Scientist: The target is an ArsR/SmtB family metalloregulator, a transcription factor from Roseibium. The site is a largely helical surface with flanking loops, and the binder is an antibody Fv, numbered sequentially along each chain.

Target: MCSATTEGLVPSEDERLATVYRALAHPARLAILRRLRSEPGACCGDIVKCLPLAQSTVSQHLQALKDAGLLMCQVKGRCCHYRVNEAGLQFARAASADFLDEIRIVDATGSSDKAITAVEQPPVCCPEGADP

Starting design: VH: EVQLQESGPSLVKPSQTLSLTCSVTGDSVRSHRWSWIRKFPGNKLEYMGYIDHDGSTLYHPSLKSRISITRDTSKNQYYLQLNSVTTEDTATYYCARHILNYWGQGTSVTVSS VL: DIVLTQSPATLSVTPGDSVSLSCRASQSVDVLLHWYQQKSHESPRLLIKYAEFLHSGIPSRFSGSGSGTDFTLSINSVETEDFGMYFCQQRLSDLLTFGGGTKLEIK

Predicted starting complex, target first:
């Protein structure tokens, strides 16, 4: 990404938030996060037992979540012990809420909740397991 | 571009009500959370409270009995009322949007007899 | 209330120096801490969001770090326009609180 070169290392909030959204945009990764909240410190092998996925696919999901700052791991022997990264989660929650509040649409009656209540189809996503 | 401008009296007598207006352009007061902040002599900042997009309010506990924040969506303005002022309410008053990323210029208010 | 304690109260430096300003919270605010600059006769200006992210238009000589209770604002090679007040602000609570400020002044 060329956008980070001009004034040195200038962190972009939107780039970080988009990375979080990409990491969360897969049902398996949501399931992994729920599992790790209830069972902190699980290894990839433990997680594989609970998902209908190959170990290599689960490992790729774990790496994507870790790269987005949503997981941390501690290597012990042959295994990473994963847990949710609370600071990354707090950023994701606060920054996402702030962004969505900023783009709120206000209808002609003054109700912010009614302008979008018509259900839109989910956007067409990339094939399952594809990188963003 | 979003702009905020405070207006109101620069001098208020003790025991009276301070009333300030924030005029907003480039955005709607119905769309965001809008705040009042004041800076005392000596550079201390105090968050006074907000009015949110749904009209709900939150006030600093020390001001709760004296403060009211309201809005007029047809004028795209929101307001601060502070009752029963004392000289300790002398400050520069600011309106601000959302995560405090847009601020008005500030208006200096002196409370003295 | 979440109390933010800034230190030092005043920091006297020569342009070109690199400096760090401290903000300590009375309880964890995770990364929900912002930094503001206020020059004489101006409104506060948002510098840093969520402990580390530069707000749009802020020069890269500013950086932020920290989480939990200890936070730092760093200015690499202070410029003459950087003198003024610096405030930290938490937003873990909707009742926002500010630190007492650090005055950055020319030596």
């Amino acid at each position: 990404m060329c956008s980070a070169t001009t004034e040195g290392l200038v962190p972009s909030e939107d780039e970080r938030l988009a990375t979080v959204y990409r990491a969360l945009a897969h049902p398996a990764r949501l399931a992994i996060l729920r599992r790790l909240r209830s069972e902190p410190g699980a290894c990839c092998g433990d997680i594989v037992k609970c998902l209908p996925l190959a170990q290599s696919t689960v490992s790729q999901h774990l790496q994507a979540l870790k790269d987005a700052g949503l997981l941390m791991c501690q290597v012990k022997g042959r295994c990473c012990h994963y847990r949710v990264n609370e600071a990354g989660l707090q950023f994701a929650r606060a920054a996402s809420a702030d962004f969505l509040d900023e783009i709120r649409i206000v209808d002609a009656t003054g109700s912010s909740d009614k302008a979008i209540t018509a259900v839109e189809q989910p956007p067409v996503c990339c094939p399952e397991g594809a990188d963003p | 571009e979003v702009q905020l401008q405070e207006s109101g009296p620069s001098l208020v007598k003790p025991s009276q009500t301070l009333s300030l207006t924030c005029s907003v352009t480039g955005d709607s007061v119905r769309s965001h959370r809008w705040s009042w902040i004041r800076k005392f002599p000596g550079n201390k900042l105090e968050y006074m409270g907000y009015i949110d997009h749904d009209g709900s309010t939150l006030y600093h506990p020390s001001l709760k009995s004296r403060i009211s924040i309201t809005r007029d969506t047809s004028k795209n303005q929101y307001y601060l009322q502070l009752n029963s002022v004392t000289t300790e309410d002398t400050a520069t008053y600011y309106c601000a949007r959302h995560i405090l990323n847009y601020w008005g210029q500030g208006t200096s208010v002196t409370v003295s007899s | 209330d979440i109390v933010l304690t800034q230190s030092p109260a005043t920091l006297s430096v020569t342009p070109g120096d690199s400096v760090s300003l401290s903000c300590r919270a009375s309880q964890s605010v995770d990364v929900l801490l912002h930094w503001y600059q206020q020059k004489s006769h101006e409104s506060p200006r948002l510098l840093i969001k969520y402990a580390e992210f530069l707000h749009s238009g802020i020069p890269s000589r500013f950086s932020g770090s920290g989480s939990g209770t200890d936070f730092t604002l760093s200015i690499n090679s202070v410029e003459t326009e950087d003198f003024g007040m610096y405030f930290c602000q938490q937003r873990l609570s909707d009742l926002l609180t500010f630190g007492g400020g650090t005055k950055l002044e020319i030596k």

How does the antibody sit on this site?

Colleague: The structures and the effects on binding are all computed, and none is measured. VL covers a helical patch where the target's Phe91, Ala94 and Ala95 lie near its acidic Glu13 and Asp98. VH reaches from Asp98 and Glu102 to the loop carrying Arg104, Val106 and Asp107.

Scientist: The first mutant is VL R91D, in CDR-L3. Arg91 forms a salt bridge with the target's Asp98. What does reversing the charge do?

Colleague: It is predicted to bind far more weakly, and the antibody no longer settles into a reliable position. The likely cause is that an attraction to Asp98 gives way to repulsion between carboxylates. Arg91 stays.

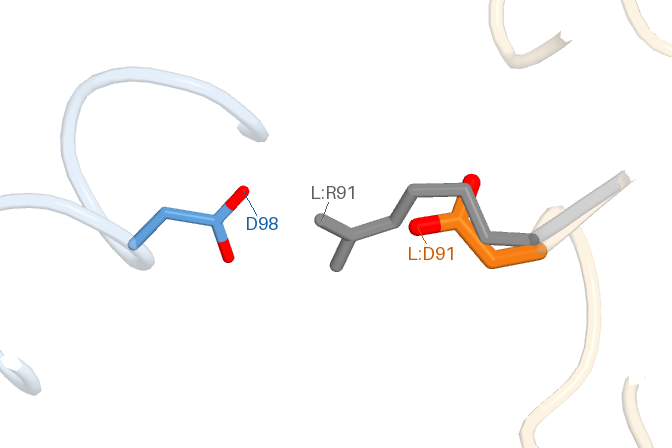
VL R91D, overlaid on the earlier design's pose near target Asp98, with the old side chain gray, the new one orange and target residues blue. Each close-up shows one of several predicted models, with close polar atoms joined by dashes; only those that persist from model to model count as bonds in the text.

Scientist: What about VH S31V, in CDR-H1? Ser31 makes a backbone hydrogen bond to the target's Arg104.

Colleague: Predicted binding is unchanged. Valine rests against Arg104, but the hydrogen bond is gone, so one modest contact may simply replace another. The design keeps serine.

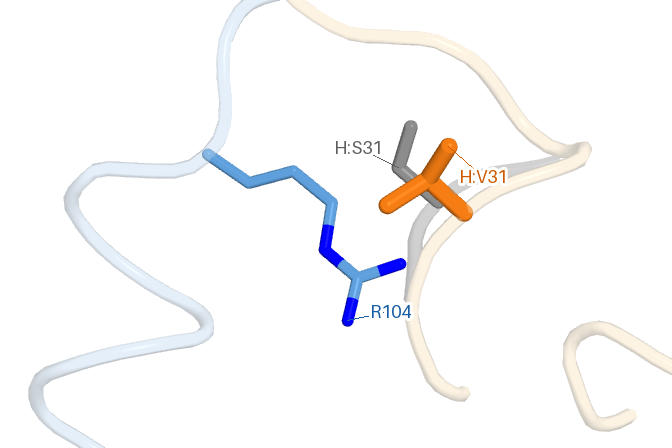
VH S31V beside target Arg104, with the old binder overlaid on the new pose.

Scientist: In CDR-L2, Leu54 has no lasting contact with the target. How does VL L54I fare?

Colleague: The substitution is predicted to be harmless, though no help. Isoleucine touches the target's Val10, and elsewhere VH His98 picks up a hydrogen bond to the target's Asp98. Neither seems to add enough to matter, and leucine remains.

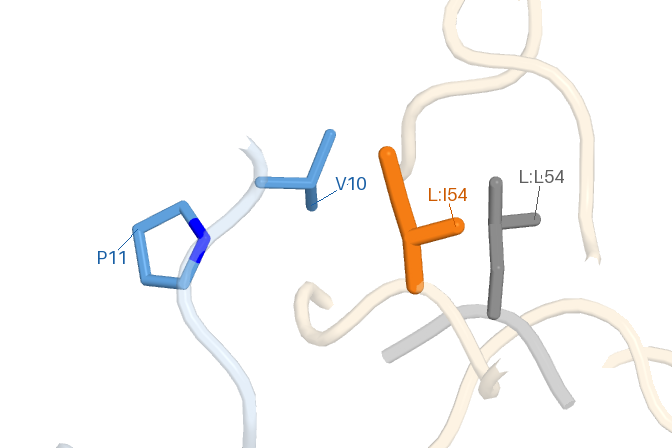
VL L54I with target Val10 and Pro11.

Scientist: VL Y50F removes a hydroxyl in the same loop. Tyr50 lies against the target's Glu13, Phe91, Ala94 and Ala95, and hydrogen-bonds to Asp98. What happens?

Colleague: This mutant is predicted to bind more tightly and becomes the best design so far. Phenylalanine gives up the hydrogen bond but keeps the other contacts, so the ring is probably what counts. Burying a hydroxyl costs it its bonds to water, which the bond to Asp98 may not repay. Removing it may also leave Asp98 freer to pair with nearby positive charges.

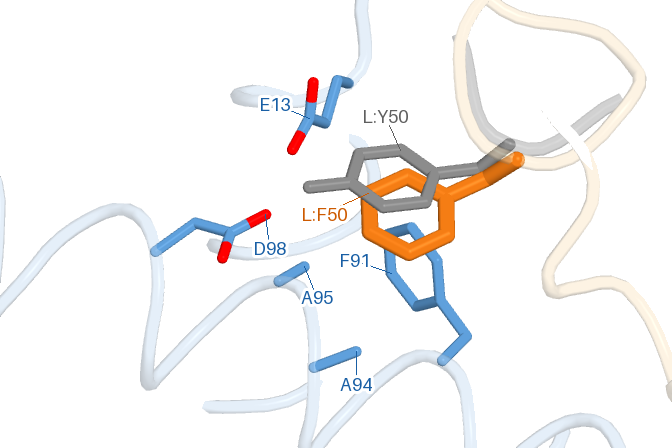
VL Y50F among target Glu13, Phe91, Ala94, Ala95 and Asp98.

Scientist: With Phe50 in place, the framework residue VL Lys49 lies against the target's Glu13 and forms salt bridges with both Glu13 and Asp98. What does K49Y do?

Colleague: It is expected to hurt badly. No dependable binding arrangement emerges for the mutant. Lysine presumably offsets the charge of both acids, which a neutral, bulky tyrosine cannot do. Lys49 is retained.

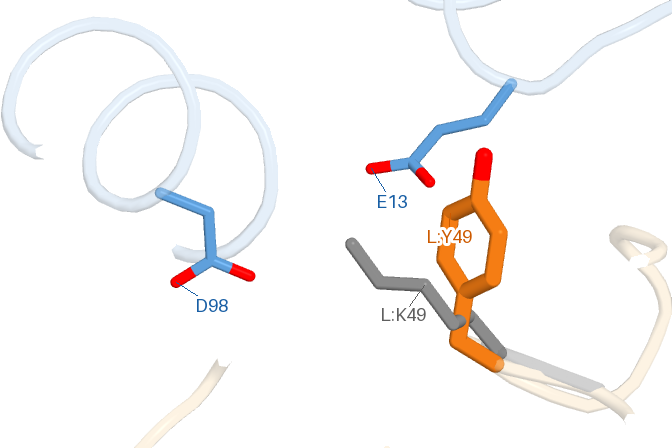
VL K49Y, overlaid on the earlier design's pose, with target Glu13 and Asp98.

Scientist: And VL L32E, in CDR-L1? Leu32 sits against the target's Gln90.

Colleague: Predicted binding is greatly reduced, and the placement of the antibody becomes uncertain, so there are no new contacts to trust. Glutamate probably pays heavily for shedding water in a spot that suits a nonpolar side chain, and it brings negative charge to an already acidic surface. Leucine stays.

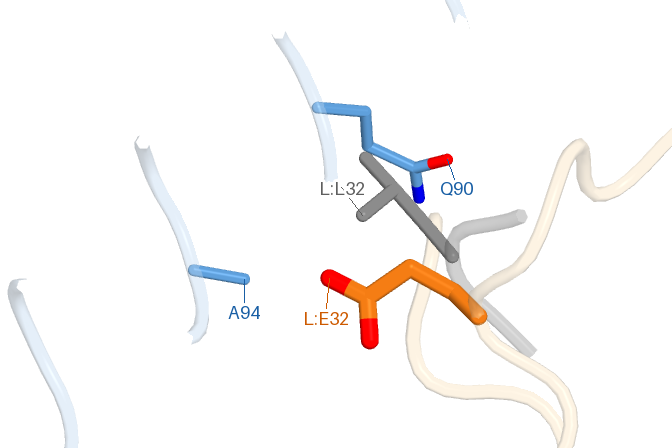
VL L32E near target Gln90 and Ala94.

Scientist: Moving to CDR-H3, Ile99 leans on the target's Asp98. What is the prediction for VH I99P?

Colleague: It is predicted to be helpful, and it joins Phe50 in the best design so far. Proline touches the same Asp98, so the contacts alone don't explain the gain. Its ring restricts the backbone and may hold this short loop in a shape that fits the target.

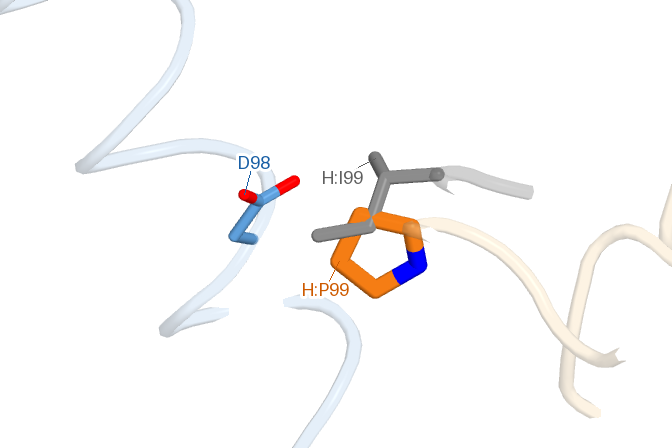
VH I99P against target Asp98.

Scientist: Then VH P99K replaces that proline, which rests on the target's Asp98, with a positive charge. How does it compare?

Colleague: The mutant is predicted to bind more weakly, so proline is kept. Lysine still touches Asp98 and even adds a salt bridge to the target's Asp101. That pairing apparently fails to make up for losing proline, which fits the idea that loop shape matters most here.

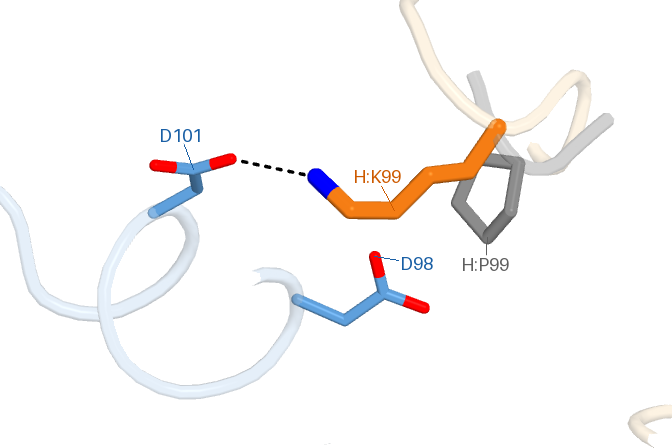
VH P99K with target Asp98 and Asp101.

Scientist: Back in CDR-L1, Asp30 now contacts the target's Ala87 and Gln90. What about VL D30Y?

Colleague: Predicted binding is improved, and Tyr30 is carried forward with VL Phe50 and VH Pro99. Tyrosine keeps both contacts and extends to the target's Glu86. The gain could come from laying a broad ring along the helix, from removing a negative charge near Glu86, or from both.

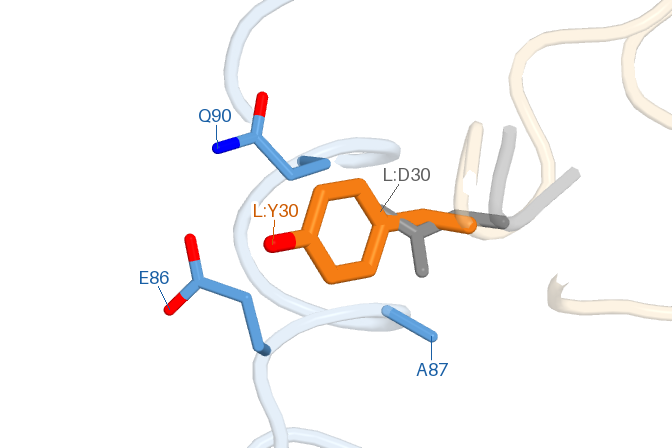
VL D30Y alongside target Glu86, Ala87 and Gln90.

Scientist: VL A51V enlarges a CDR-L2 residue that makes no consistent contact with the target. Does it matter?

Colleague: No change in binding is predicted. Valine doesn't engage the target either, so its extra bulk probably has nothing to act on. Alanine remains.

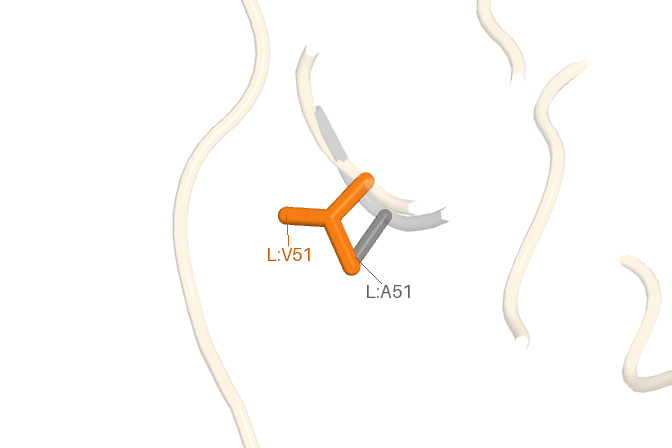
VL A51V, with no target residue near enough to be shown.

Scientist: What if VL Leu32, still against the target's Gln90, becomes proline, as L32P?

Colleague: That is predicted to be harmful, and leucine is kept. Proline still touches Gln90, while other contacts shift. VH His32 gains a hydrogen bond to the backbone of the target's Asp101, and VL Arg91 meets Ala94 but also comes close to the target's Arg93, a like charge. That repulsion, or strain in the loop, may explain the loss. Taken with the glutamate mutant, it suggests that leucine's size and nonpolar character both suit this spot.

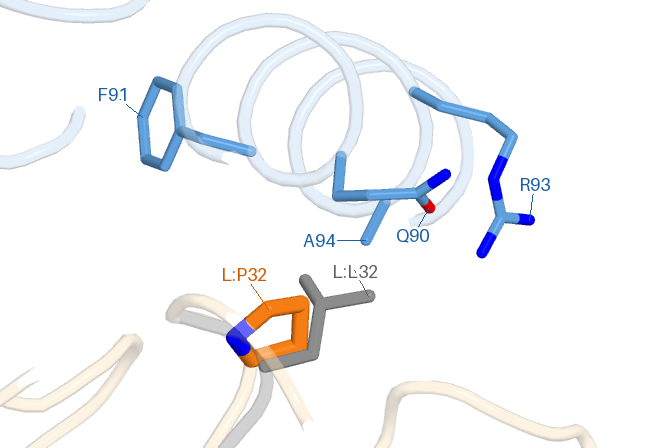
VL L32P with target Gln90, Phe91, Arg93 and Ala94.

Scientist: VH D54N neutralizes a charge in CDR-H2. Asp54 has no stable partner on the target. What follows?

Colleague: Predicted binding stays about level. Asparagine finds no partner either, so this charge seems too far from the target to count. The substitution is not adopted.

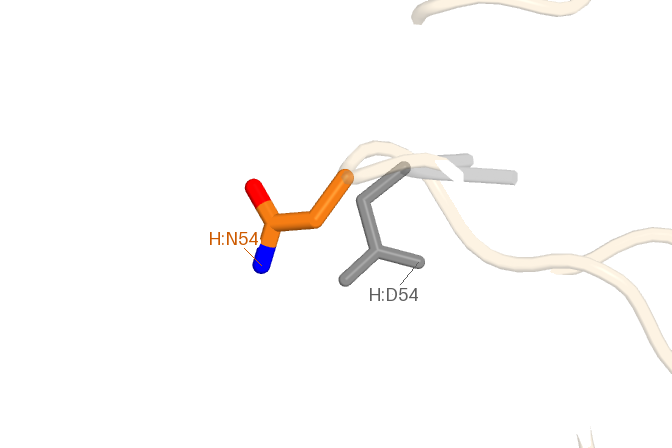
VH D54N, with no target residue within drawing range.

Scientist: In CDR-H1, His32 rests on the target's Glu102. How does VH H32I do?

Colleague: It is expected neither to help nor to hurt. Isoleucine lies against the target's Asp101 instead, which looks like an even trade of contacts. Histidine stays.

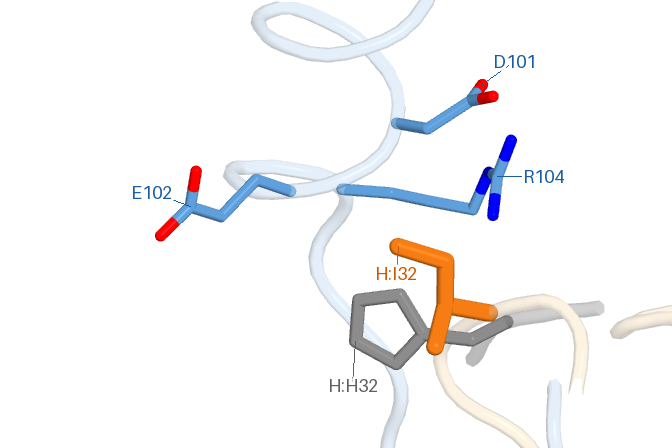
VH H32I near target Asp101, Glu102 and Arg104.

Scientist: And VH H53Y, in CDR-H2, where His53 lies against the target's Arg104?

Colleague: The mutant is predicted to bind about as tightly as the best design so far. Tyrosine also lies against Arg104, while VL Val31 loses touch with the target's Phe91. Either flat ring can probably serve beside the arginine, and His53 is left in place.

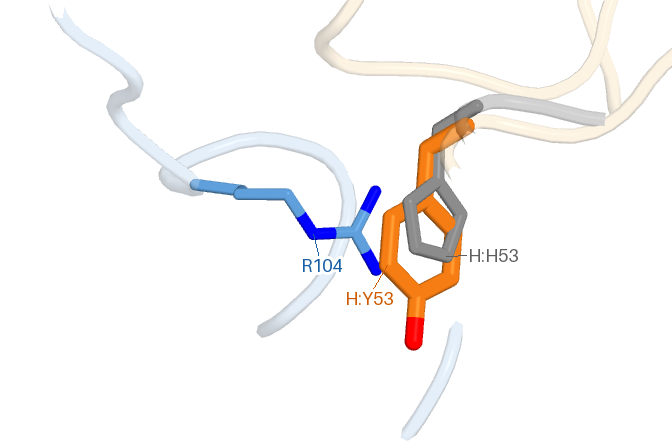
VH H53Y beside target Arg104.

Scientist: Consider VL K49Y again, now with VH Pro99 and VL Tyr30 present. Lys49 still forms salt bridges to the target's Glu13 and Asp98. What is the outcome in this setting?

Colleague: Once more, predicted binding is sharply reduced. This time the contacts can be read: tyrosine lies against Glu13 and hydrogen-bonds to both its side chain and its backbone, but the salt bridges are gone. Neutral hydrogen bonds appear to be a poor substitute for a positive charge between these acids, so lysine stays.

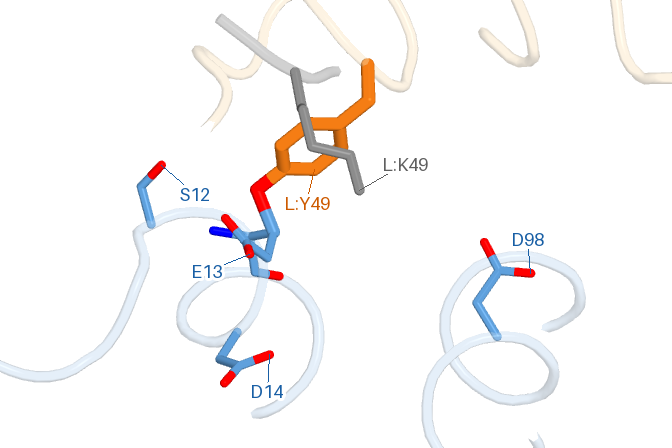
VL K49Y with target Ser12, Glu13, Asp14 and Asp98.

Scientist: VH Ser31 has its backbone hydrogen bond to the target's Arg104 and now also touches Val106. What does S31K do?

Colleague: Predicted binding is essentially unchanged. Lysine keeps that hydrogen bond and lies along the target's Arg104, Ile105 and Asp113, with a hydrogen bond to the Ile105 backbone and a salt bridge to Asp113. VH Arg30 also comes to rest against the target's Asp107. These additions may earn little because this stretch of the target is flexible and exposed to water. As with valine, there is no advantage over serine, which remains.

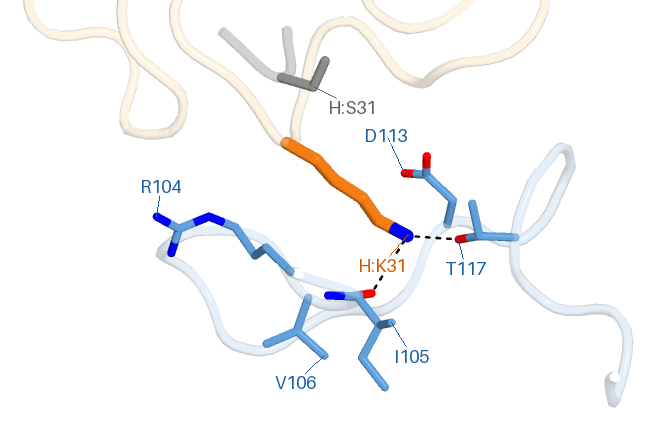
VH S31K with target Arg104, Ile105, Val106, Asp113 and Thr117.

Scientist: What about VH H32N, replacing the histidine that rests on the target's Glu102 with a smaller polar residue?

Colleague: It is predicted to be harmless, without any gain. Asparagine only grazes the target's Asp101, Glu102 and Arg104. Since histidine, isoleucine and asparagine all fare alike, this side chain probably contributes little. His32 is kept.

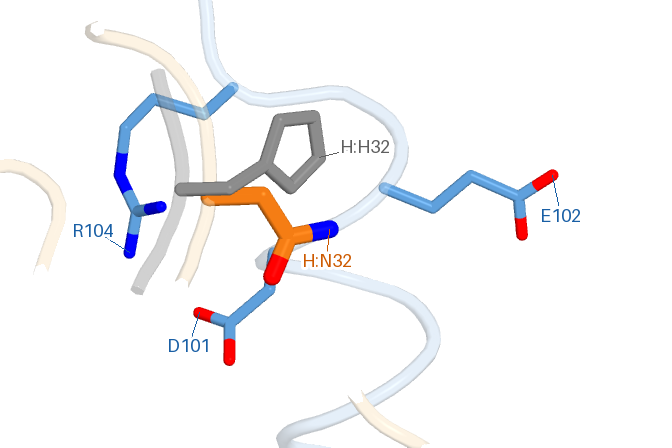
VH H32N near target Asp101, Glu102 and Arg104.

Scientist: Which design comes out best overall?

Colleague: The one combining VH I99P with VL D30Y+Y50F. It is predicted to bind much more tightly than the starting design, and its interface is modelled with confidence.

Final design: VH: EVQLQESGPSLVKPSQTLSLTCSVTGDSVRSHRWSWIRKFPGNKLEYMGYIDHDGSTLYHPSLKSRISITRDTSKNQYYLQLNSVTTEDTATYYCARHPLNYWGQGTSVTVSS VL: DIVLTQSPATLSVTPGDSVSLSCRASQSVYVLLHWYQQKSHESPRLLIKFAEFLHSGIPSRFSGSGSGTDFTLSINSVETEDFGMYFCQQRLSDLLTFGGGTKLEIK

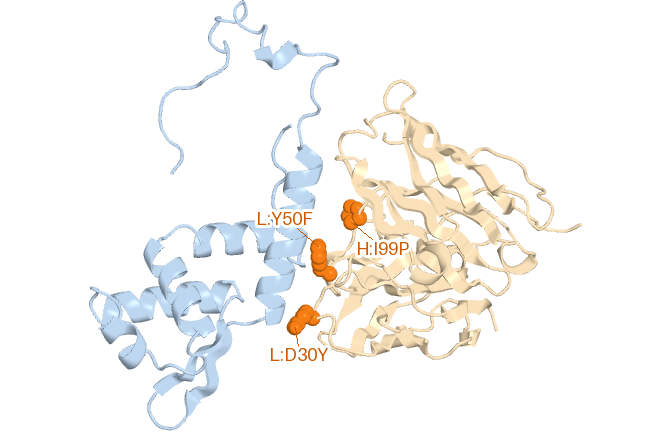
The whole final complex, with the target pale blue, the binder pale orange and the side chains that differ from the start as orange spheres.

Scientist: So what does this target want from a binder?

Colleague: The predictions favor positive charges facing its central acids: VL Lys49 between the target's Glu13 and Asp98, and VL Arg91 paired with Asp98. Next to these, they favor phenylalanine over tyrosine at VL 50, covering the target's Phe91, Ala94 and Ala95. Along the helix from Glu86 to Gln90, they prefer tyrosine to aspartate at VL 30, with a nonpolar leucine at VL 32. At VH 99 they favor proline, probably for the loop's shape. VL Phe53 on the target's Phe91 and Arg16, and VL Glu52 paired with Arg16, also belong to the modelled interface, though their importance is untested.

The substitutions to avoid, by these predictions, are an acid at VL 91 or VL 32, tyrosine at VL 49, proline at VL 32 and lysine at VH 99. VH 31, 32, 53 and 54 and VL 51 and 54 tolerate the replacements tried but gain nothing from them. An added salt bridge or hydrogen bond is no guarantee of tighter predicted binding, and the gains here seem to come from ring contacts and loop shape around the charged core.